Nanobody design against a DUF2203 domain-containing protein

The target was a DUF2203 domain-containing protein from an Elusimicrobiota bacterium, and the sequence used may represent only one domain of it. The site was a largely helical surface with a mixture of hydrophobic, polar and charged side chains. All structures and effects on binding described here came from computational prediction, not from laboratory experiments.

Target sequence: MRYFSVKEAEALIGDLEEIFARARALRDQAEKKAQNVRALEEADTDPASAALERGQLMFLANGINECLGQVAALGAVPKGLDPALVDFPHRLDGREVYLCWSAGEKNISHYHGIEEGFGGRTPLPKKKAAS

The binder was a 121-residue nanobody (VHH), numbered sequentially along its chain rather than by an antibody scheme.

Starting design: QVQLQESGGGLVQAGGSLRLSCTYSGQLFLNPFMGWFRQAPGKERETVATILTFVGFTQYADAVKGRFTISRDNAKDTVYLEMNSLKPEDTAVYYCASIHKFNEDEPNANWGQGTQVTVSS

Modelled complex:
């Protein structure tokens, strides 16, 4: 498991924003495709078109998973897509915590304990160098 | 590696209801398909319901349509199977699994021990 400093995690924010923007765009396309598949299957008049649309839906779903795999390859932990959430393993005063980030946040400003989630997150101490 | 834990099985009278839970440890978003499967004594494991985890697209075996509902709670890393109007023929061990159509690096049918559902007449 890779541990991140706050600076290391912040350095990834730009890449994470791009990855999640693409993942959410694919999710939006997949939702529309799922509606098409459902309609074709309910009509039950064109099984070839339904099969084609389902294959395209699966392709989009795999694309979303690839995006989340890219987050994991950076050593971060993708926790959600809507909202887009990422945890970074971090050591704070000798204990393991997760730095947490949600898409749109400009900085890494919060952490939570291993057994807690985004909703239980705590502000980090000031980022200024003390000495 | 994803670890799967099924729960919620038990004994129930015909016409009753149960909710099964499948909780992941690990990276839920690496599993585009999730499903519930069942195996009755002396029979092969069969698909009960599947869900695409990112878009909520669901499919059901004919035998359970209208009675069972698969759903996902993103906040809890949990997939559910709501089973209503249960029949004795629903008696089986129920398994949760991820299905990876694109992942060729590792076989990922991560079968747990399952959870027993017994429906008495």
């Amino acid at each position: 498991m890779r541990y991140f400093s706050v600076k290391e995690a912040e350095a990834l924010i730009g890449d994470l924003e791009e990855i999640f923007a693409r993942a959410r765009a694919l999710r939006d396309q997949a939702e529309k495709k799922a509606q098409n598949v459902r309609a074709l299957e309910e009509a039950d008049t064109d099984p070839a078109s339904a099969a084609l649309e389902r294959g395209q839906l699966m392709f989009l779903a795999n694309g979303i998973n690839e995006c989340l795999g890219q987050v994991a390859a950076l050593g971060a932990v993708p926790k959600g897509l809507d909202p887009a959430l990422v945890d970074f393993p971090h050591r704070l005063d000798g204990r393991e915590v997760y730095l947490c980030w949600s898409a749109g946040e400009k900085n890494i400003s919060h952490y939570h304990g291993i057994e807690e989630g985004f909703g239980g997150r705590t502000p980090l101490p000031k980022k200024k160098a003390a000495s | 590696q994803v670890q799967l834990q099924e729960s919620g099985g038990g004994l129930v009278q015909a016409g009753g209801s149960l909710r099964l839970s499948c909780t992941y440890s690990g990276q839920l978003f690496l599993n585009p398909f999730m499903g519930w499967f069942r195996q009755a004594p002396g029979k092969e494991r069969e698909t009960v319901a599947t869900i695409l985890t990112f878009v909520g697209f669901t499919q059901y075996a004919d035998a359970v349509k209208g009675r069972f509902t698969i759903s996902r709670d993103n906040a809890k890393d949990t997939v559910y199977l709501e089973m209503n109007s249960l029949k004795p023929e629903d008696t089986a061990v129920y398994y949760c699994a991820s299905i990876h159509k694109f992942n060729e690096d590792e076989p990922n049918a991560n079968w747990g021990q399952g959870t027993q559902v017994t429906v008495s007449s």

In the starting model, the binder's CDR1 lay against the target's M58, N65, L68, K79 and G80, while CDR2 covered a stretch from A30 to V37 and another from L57 to L68. The binder's F102 in CDR3 met target N62, and its framework D77 formed a salt bridge with target K79. Each design was made from the running best, initially this starting design, and compared with it. All substitutions were in the binder.

Design 1. The L30W and V55F variant was predicted to bind the target far less avidly than the running best, and was dropped. In CDR1, L30 had only grazed target N65 and G69, while V55 in CDR2 had rested against target A30 and E31. The variant could not be placed reliably, so its contacts were unknown. Two large aromatic side chains may have crowded the interface, but neither could be blamed individually.

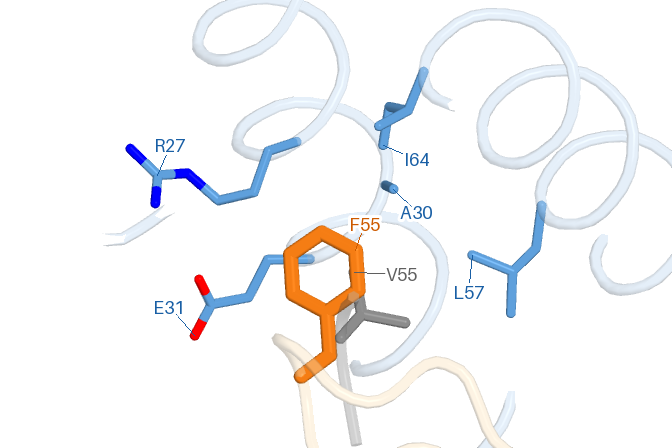
V55F near target R27, A30, E31, L57 and I64, with the old side chain in gray, the new one in orange and target residues in blue. Only one of the repeated predictions is pictured each time, with dashes for its possible hydrogen bonds; the text goes by what most predictions agree on, which may be fewer bonds.

Design 2. As a result of P32L, predicted affinity toward the target was gained, and this became the running best. The CDR1 proline had lain against target N65, whereas leucine reached the hydrophobic L68. The binder shifted, gaining backbone hydrogen bonds from its V55 to target R38 and from its H100 to target N65. Its F54 traded target L68 for A30, its V55 left A30, and its F29 left K79. Removing the rigid proline may have let the loop settle differently while supplying a better partner for L68.

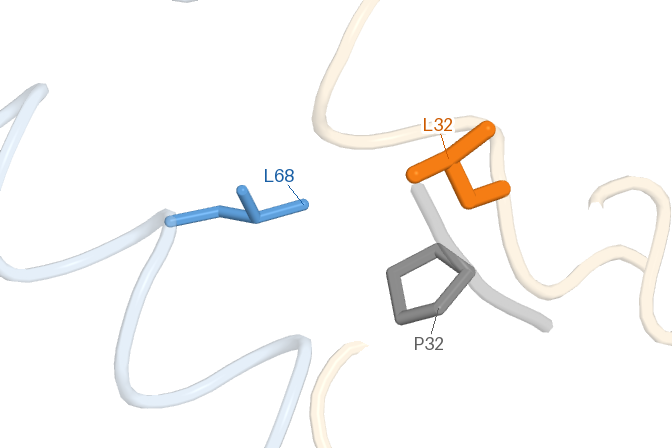
P32L beside target L68, with the old binder laid onto the new pose.

Design 3. With Q27R, F33L and V55T, the binder was expected to bind much less tightly, so none was kept. In CDR1, R27 hydrogen-bonded to target Y98 where glutamine had brushed V77, and L33 settled against target M58, which phenylalanine had only skimmed. In CDR2, T55 kept target E31 but lost valine's contact with A34 and its backbone bond to R38. The binder's L52 also left target A61. The CDR2 losses may have outweighed the new contacts, although the three effects could not be separated.

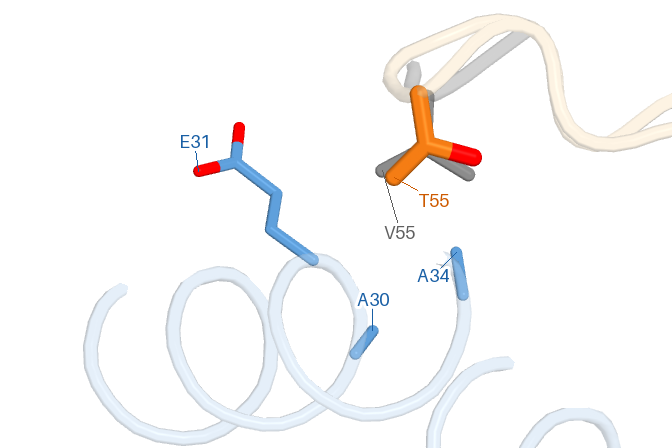
V55T with target A30, E31 and A34.

Design 4. Predicted affinity after F29W, F54L and F57D stood far below that of the running best, which was retained. The CDR1 residue F29 had lain against target L68 and P78. In CDR2, F54 had met target R27, A30, A61 and I64, and F57 had covered V37, R54, L57 and M58. No dependable binding arrangement emerged for the variant. Changing these well-seated rings together, including putting a short charged side chain on a largely greasy patch, probably disrupted too much packing.

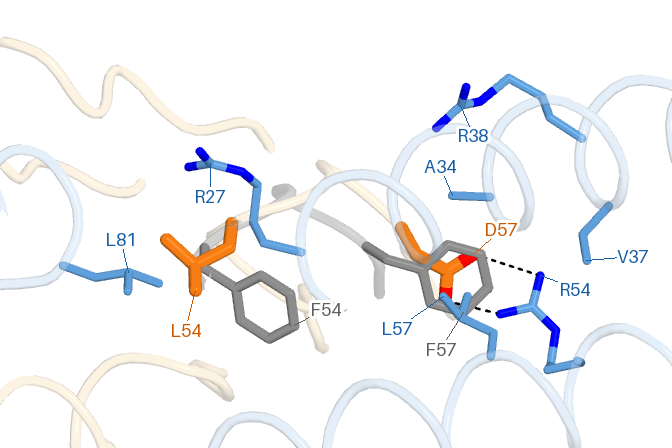
F57D and F54L with target R27, A34, V37, R38, R54, L57 and L81.

Design 5. Following F29L and V55W, the binder was predicted to bind the target more weakly, and both were discarded. The smaller L29 touched target G80 in place of L68 and P78. W55 kept target A34 and the backbone bond to R38, and exchanged E31 for A30. Nearby, the binder's L52 lost target A61, and its F54 lost A30 and I64. Tryptophan may have pushed its CDR2 neighbours away, and leucine may have been too small to stand in for the ring at 29.

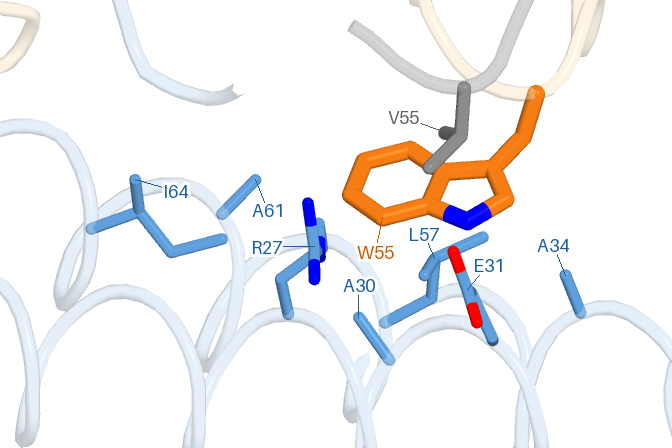
V55W among target R27, A30, E31, A34, L57, A61 and I64.

Design 6. With L28T, N31I and F57Y, the modelled hold of the binder on the target tightened, making this the running best. T28 gave up leucine's faint contact with target K79, while I31 made a backbone hydrogen bond to target N65 where asparagine had had no stable partner. Y57 kept target V37, R54 and L57, left M58, reached R38 and E41, and hydrogen-bonded to E41. Tyrosine plausibly suited this patch because it offered a ring to the hydrophobic centre and a hydroxyl to the charged rim.

The binder also shifted. Its F29 backbone bonded to target N65, its L32 met A61 and its F54 regained L68, while F54's contact with A30 and the backbone bonds from binder V55 and H100 disappeared. No single substitution could be credited.

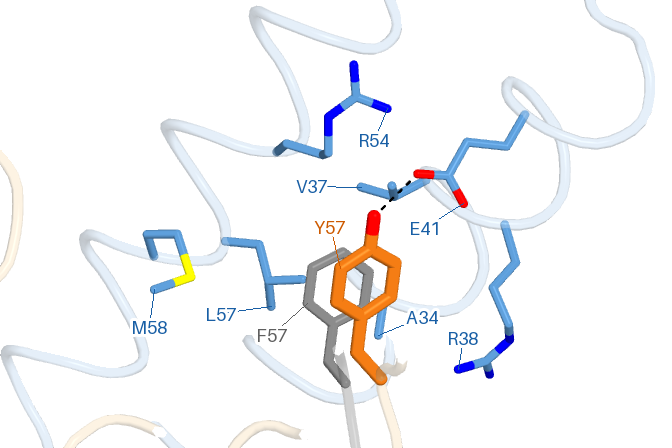
F57Y with target A34, V37, R38, E41, R54, L57 and M58.

Design 7. The L32M variant was predicted to bind less avidly than the running best, and was set aside. Methionine kept leucine's contact with target A61 and added I64 and N65. However, the binder moved, its F29 and I31 lost their backbone bonds to target N65, and F29 left A72. In this setting, the extra side-chain packing apparently did not repay the loosening of CDR1.

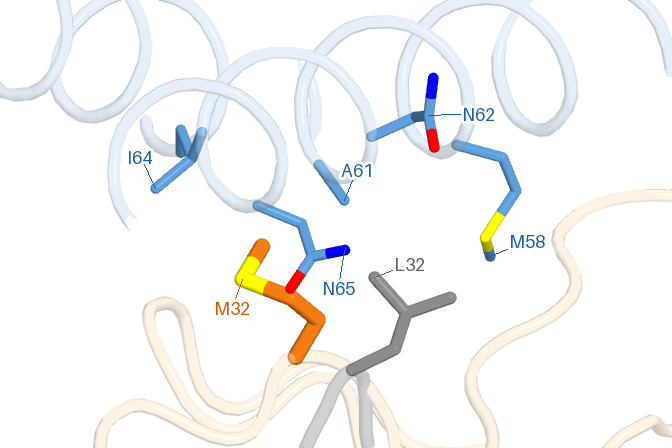
L32M with target M58, A61, N62, I64 and N65.

Design 8. As a result of V55M, predicted affinity was lost, so valine stayed. Methionine touched the same target residues as valine, A30 and E31. The binder shifted so that its F54 gained target R27 and A30, but its F29 lost L68, A72 and the backbone bond to N65. The longer side chain may have tilted the binder at the expense of CDR1.

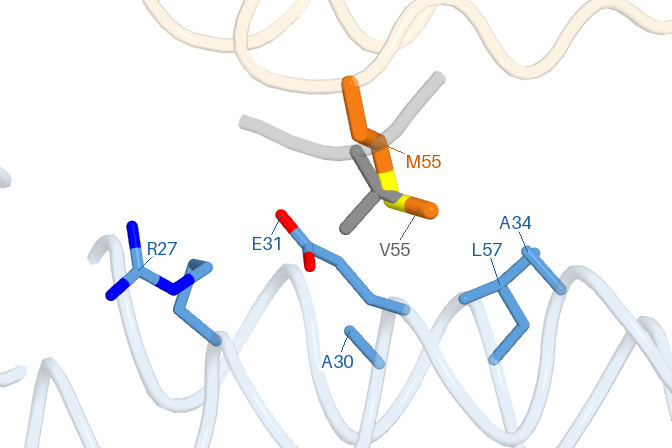
V55M with target R27, A30, E31, A34 and L57.

Design 9. With Q59I, the binder was expected to bind less tightly, and the running best was unchanged. This CDR2 glutamine had been in marginal contact with target E41 and R54, whereas isoleucine leaned on M58. The binder moved, bringing CDR1 toward target P78, K79 and G80 and forming new backbone hydrogen bonds through its T28 and L30. Its F29 and I31 lost their bonds to target N65, and F29 left L68, which suggested that the new attachment was a poor substitute.

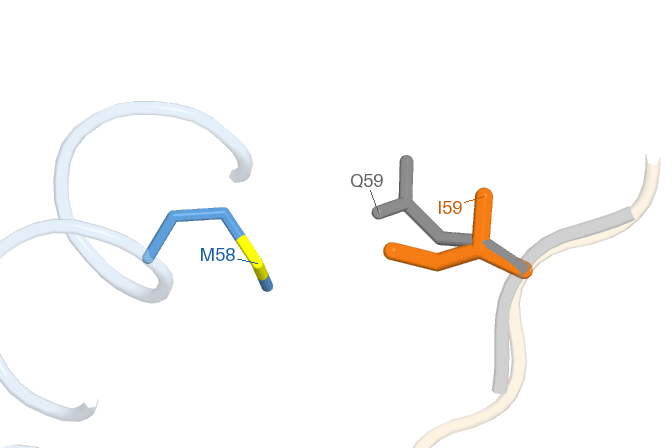
Q59I beside target M58, with the old binder laid onto the new pose.

Design 10. Predicted affinity after L32F and K101Q stood below that of the running best, and neither was carried forward. F32 only skimmed target N65, where leucine had sat against A61. Position 101 in CDR3 had no lasting target contact with either side chain. As the binder shifted, its F29 and F54 both lost target L68, and F29 lost its bond to N65. A poorly fitting ring at 32 seemed the likelier cause, though an indirect effect of K101Q was not excluded.

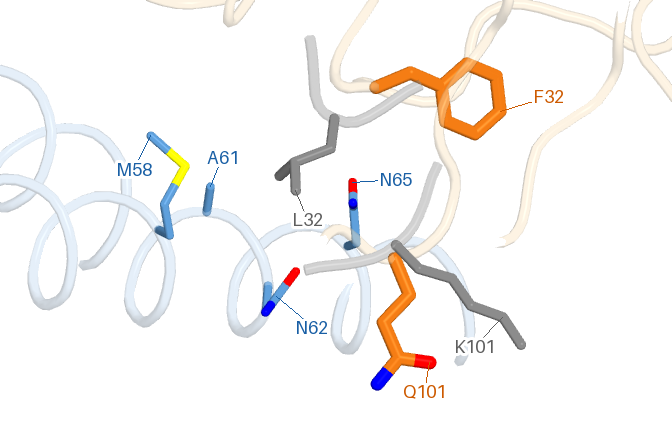
L32F and K101Q, with target M58, A61, N62 and N65 drawn.

Design 11. Following F54M, the binder was predicted to bind more weakly, and phenylalanine was retained. The ring had spanned target I64, L68 and L81, but methionine reached only I64. The binder's G56 also lost a backbone bond to target R38, and its Y57 left R54. This hydrophobic patch seemed to need the breadth of a ring, which may also have steadied the rest of CDR2.

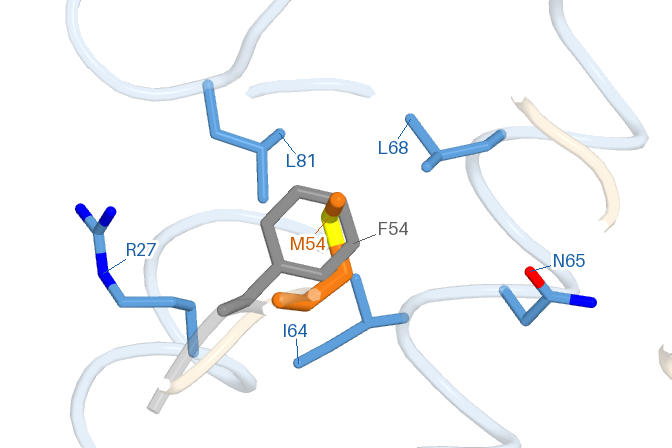
F54M with target R27, I64, N65, L68 and L81.

Design 12. With Y57R, the modelled hold on the target loosened sharply, and the substitution was rejected. Tyrosine had lain against target V37, R38, E41, R54 and L57 and hydrogen-bonded to E41. The arginine variant yielded no trustworthy complex. Although arginine could in principle pair with E41, it lacked the aromatic ring and may have been repelled by R38 and R54.

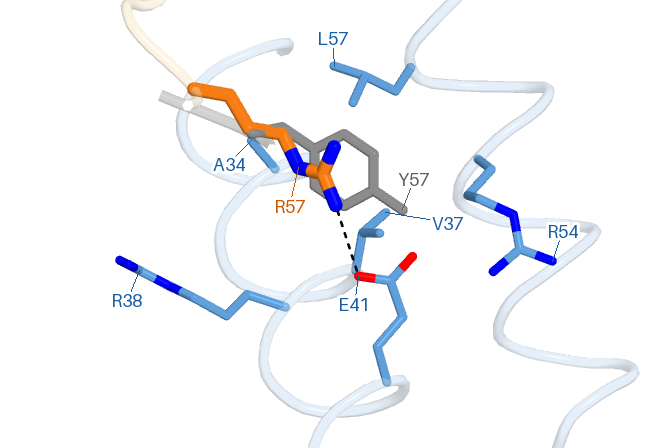
Y57R with target A34, V37, R38, E41, R54 and L57.

Design 13. The L32I variant was predicted to bind less avidly than the running best, so leucine remained. Isoleucine kept target A61 and added I64 and N65, while the binder's G56 lost its backbone bond to target R38. Branching close to the backbone may have fitted the loop less well, but the contacts did not clearly explain the result.

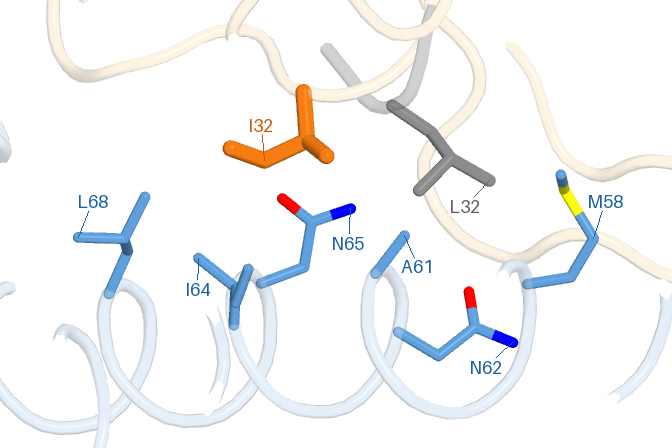
L32I with target M58, A61, N62, I64, N65 and L68.

Design 14. As a result of Y57I and F102M, predicted affinity was lost, and both were dropped. I57 kept target V37, R38 and L57 and gained A34, but lost R54 and all contact with E41. In CDR3, M102 made a backbone bond to target N62, replacing phenylalanine's contact with M58. The binder shifted, its L30 reaching target L68 and G80 and its L32 trading A61 for I64, while F29 and I31 lost their bonds to N65. The missing hydrogen bonds may have mattered, but neither substitution was tested alone.

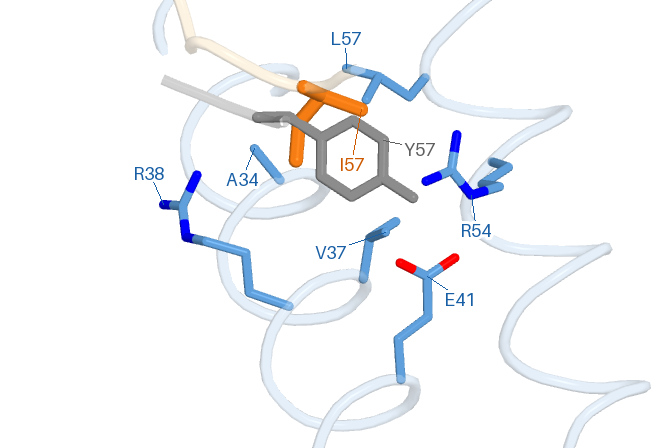
Y57I with target A34, V37, R38, E41, R54 and L57.

Design 15. With L32M and G56Y, the binder was expected to bind more tightly, and this became the running best. M32 lay across target M58, A61 and N62, whereas leucine had met only A61. In CDR2, Y56 kept glycine's backbone bond to target R38. Because L32M alone had lowered predicted affinity in design 7, the gain appeared to depend on G56Y, either by itself or together with methionine. Tyrosine made no new contact to explain this, though replacing a flexible glycine may have stiffened CDR2.

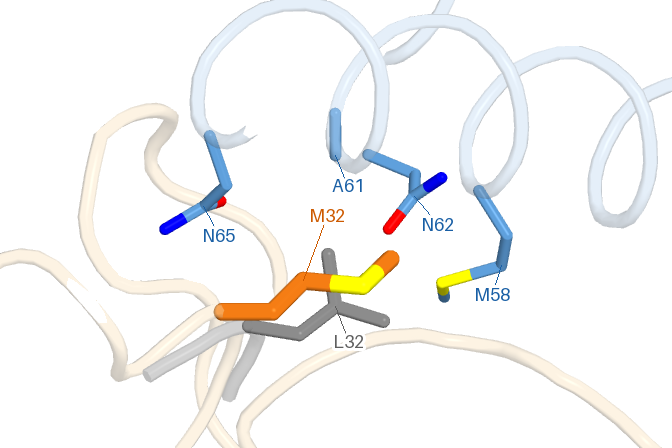
L32M with target M58, A61, N62 and N65.

Design 16. Predicted affinity after F54Y and Y56D stood above that of the running best, and both were kept. Y54 covered target I64, L68 and L81 just as phenylalanine had. D56 retained the backbone bond to target R38 and added one to E31, although it also brought its negative charge close to that glutamate. The added bond may have outweighed the repulsion, but the contributions of the two substitutions were not separated.

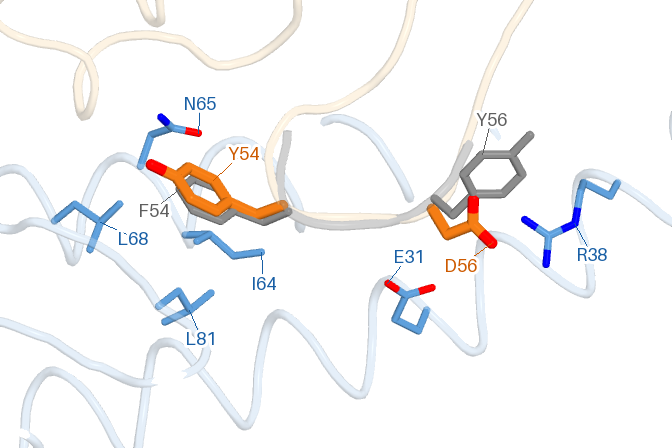
F54Y and Y56D with target E31, R38, I64, N65, L68 and L81.

Design 16 was the best overall, with a confidently modelled interface and far stronger predicted binding than the starting design. Relative to the start, it carried L28T, N31I, P32M, F54Y, G56D and F57Y.

Final design: QVQLQESGGGLVQAGGSLRLSCTYSGQTFLIMFMGWFRQAPGKERETVATILTYVDYTQYADAVKGRFTISRDNAKDTVYLEMNSLKPEDTAVYYCASIHKFNEDEPNANWGQGTQVTVSS

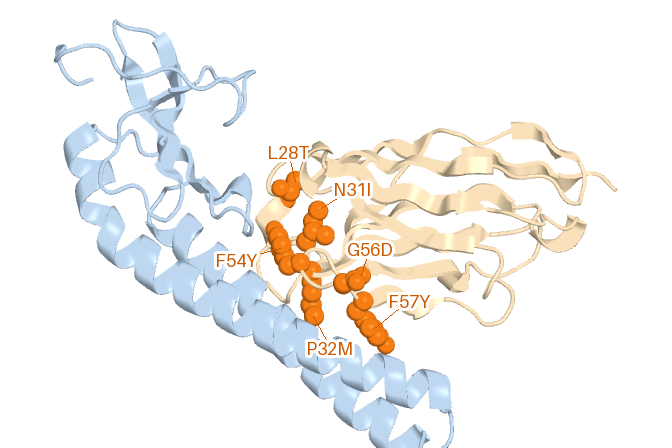
The whole final complex, with the target in pale blue, the binder in pale orange and side chains that differ from the start as orange spheres.

The predictions favored a binder that gripped this target mainly through CDR1 and CDR2, with aromatic residues at 29, 54 and 57. F29 covered target L68, G69, A72 and P78, and phenylalanine or tyrosine at 54 spanned I64, L68 and L81. Tyrosine at 57 lay over target A34, V37, L57 and M58 and, in the final model, hydrogen-bonded to E41 and R54. Between these rings, the models favored aliphatic side chains: leucine at 52 against target L57, M58 and A61, a compact valine at 55 against A30 and E31, and leucine at 32, or methionine once glycine 56 was replaced. Backbone hydrogen bonds completed the interface, from binder positions 29 and 31 to target N65 and from 56 to E31 and R38.

The predictions argued against removing the aromatic rings, placing a charge at 57, enlarging 55, or using isoleucine at 32 or 59, although some of this evidence came from combined substitutions. Extra contacts were also poor value when they pulled CDR1 away from target N65 and L68.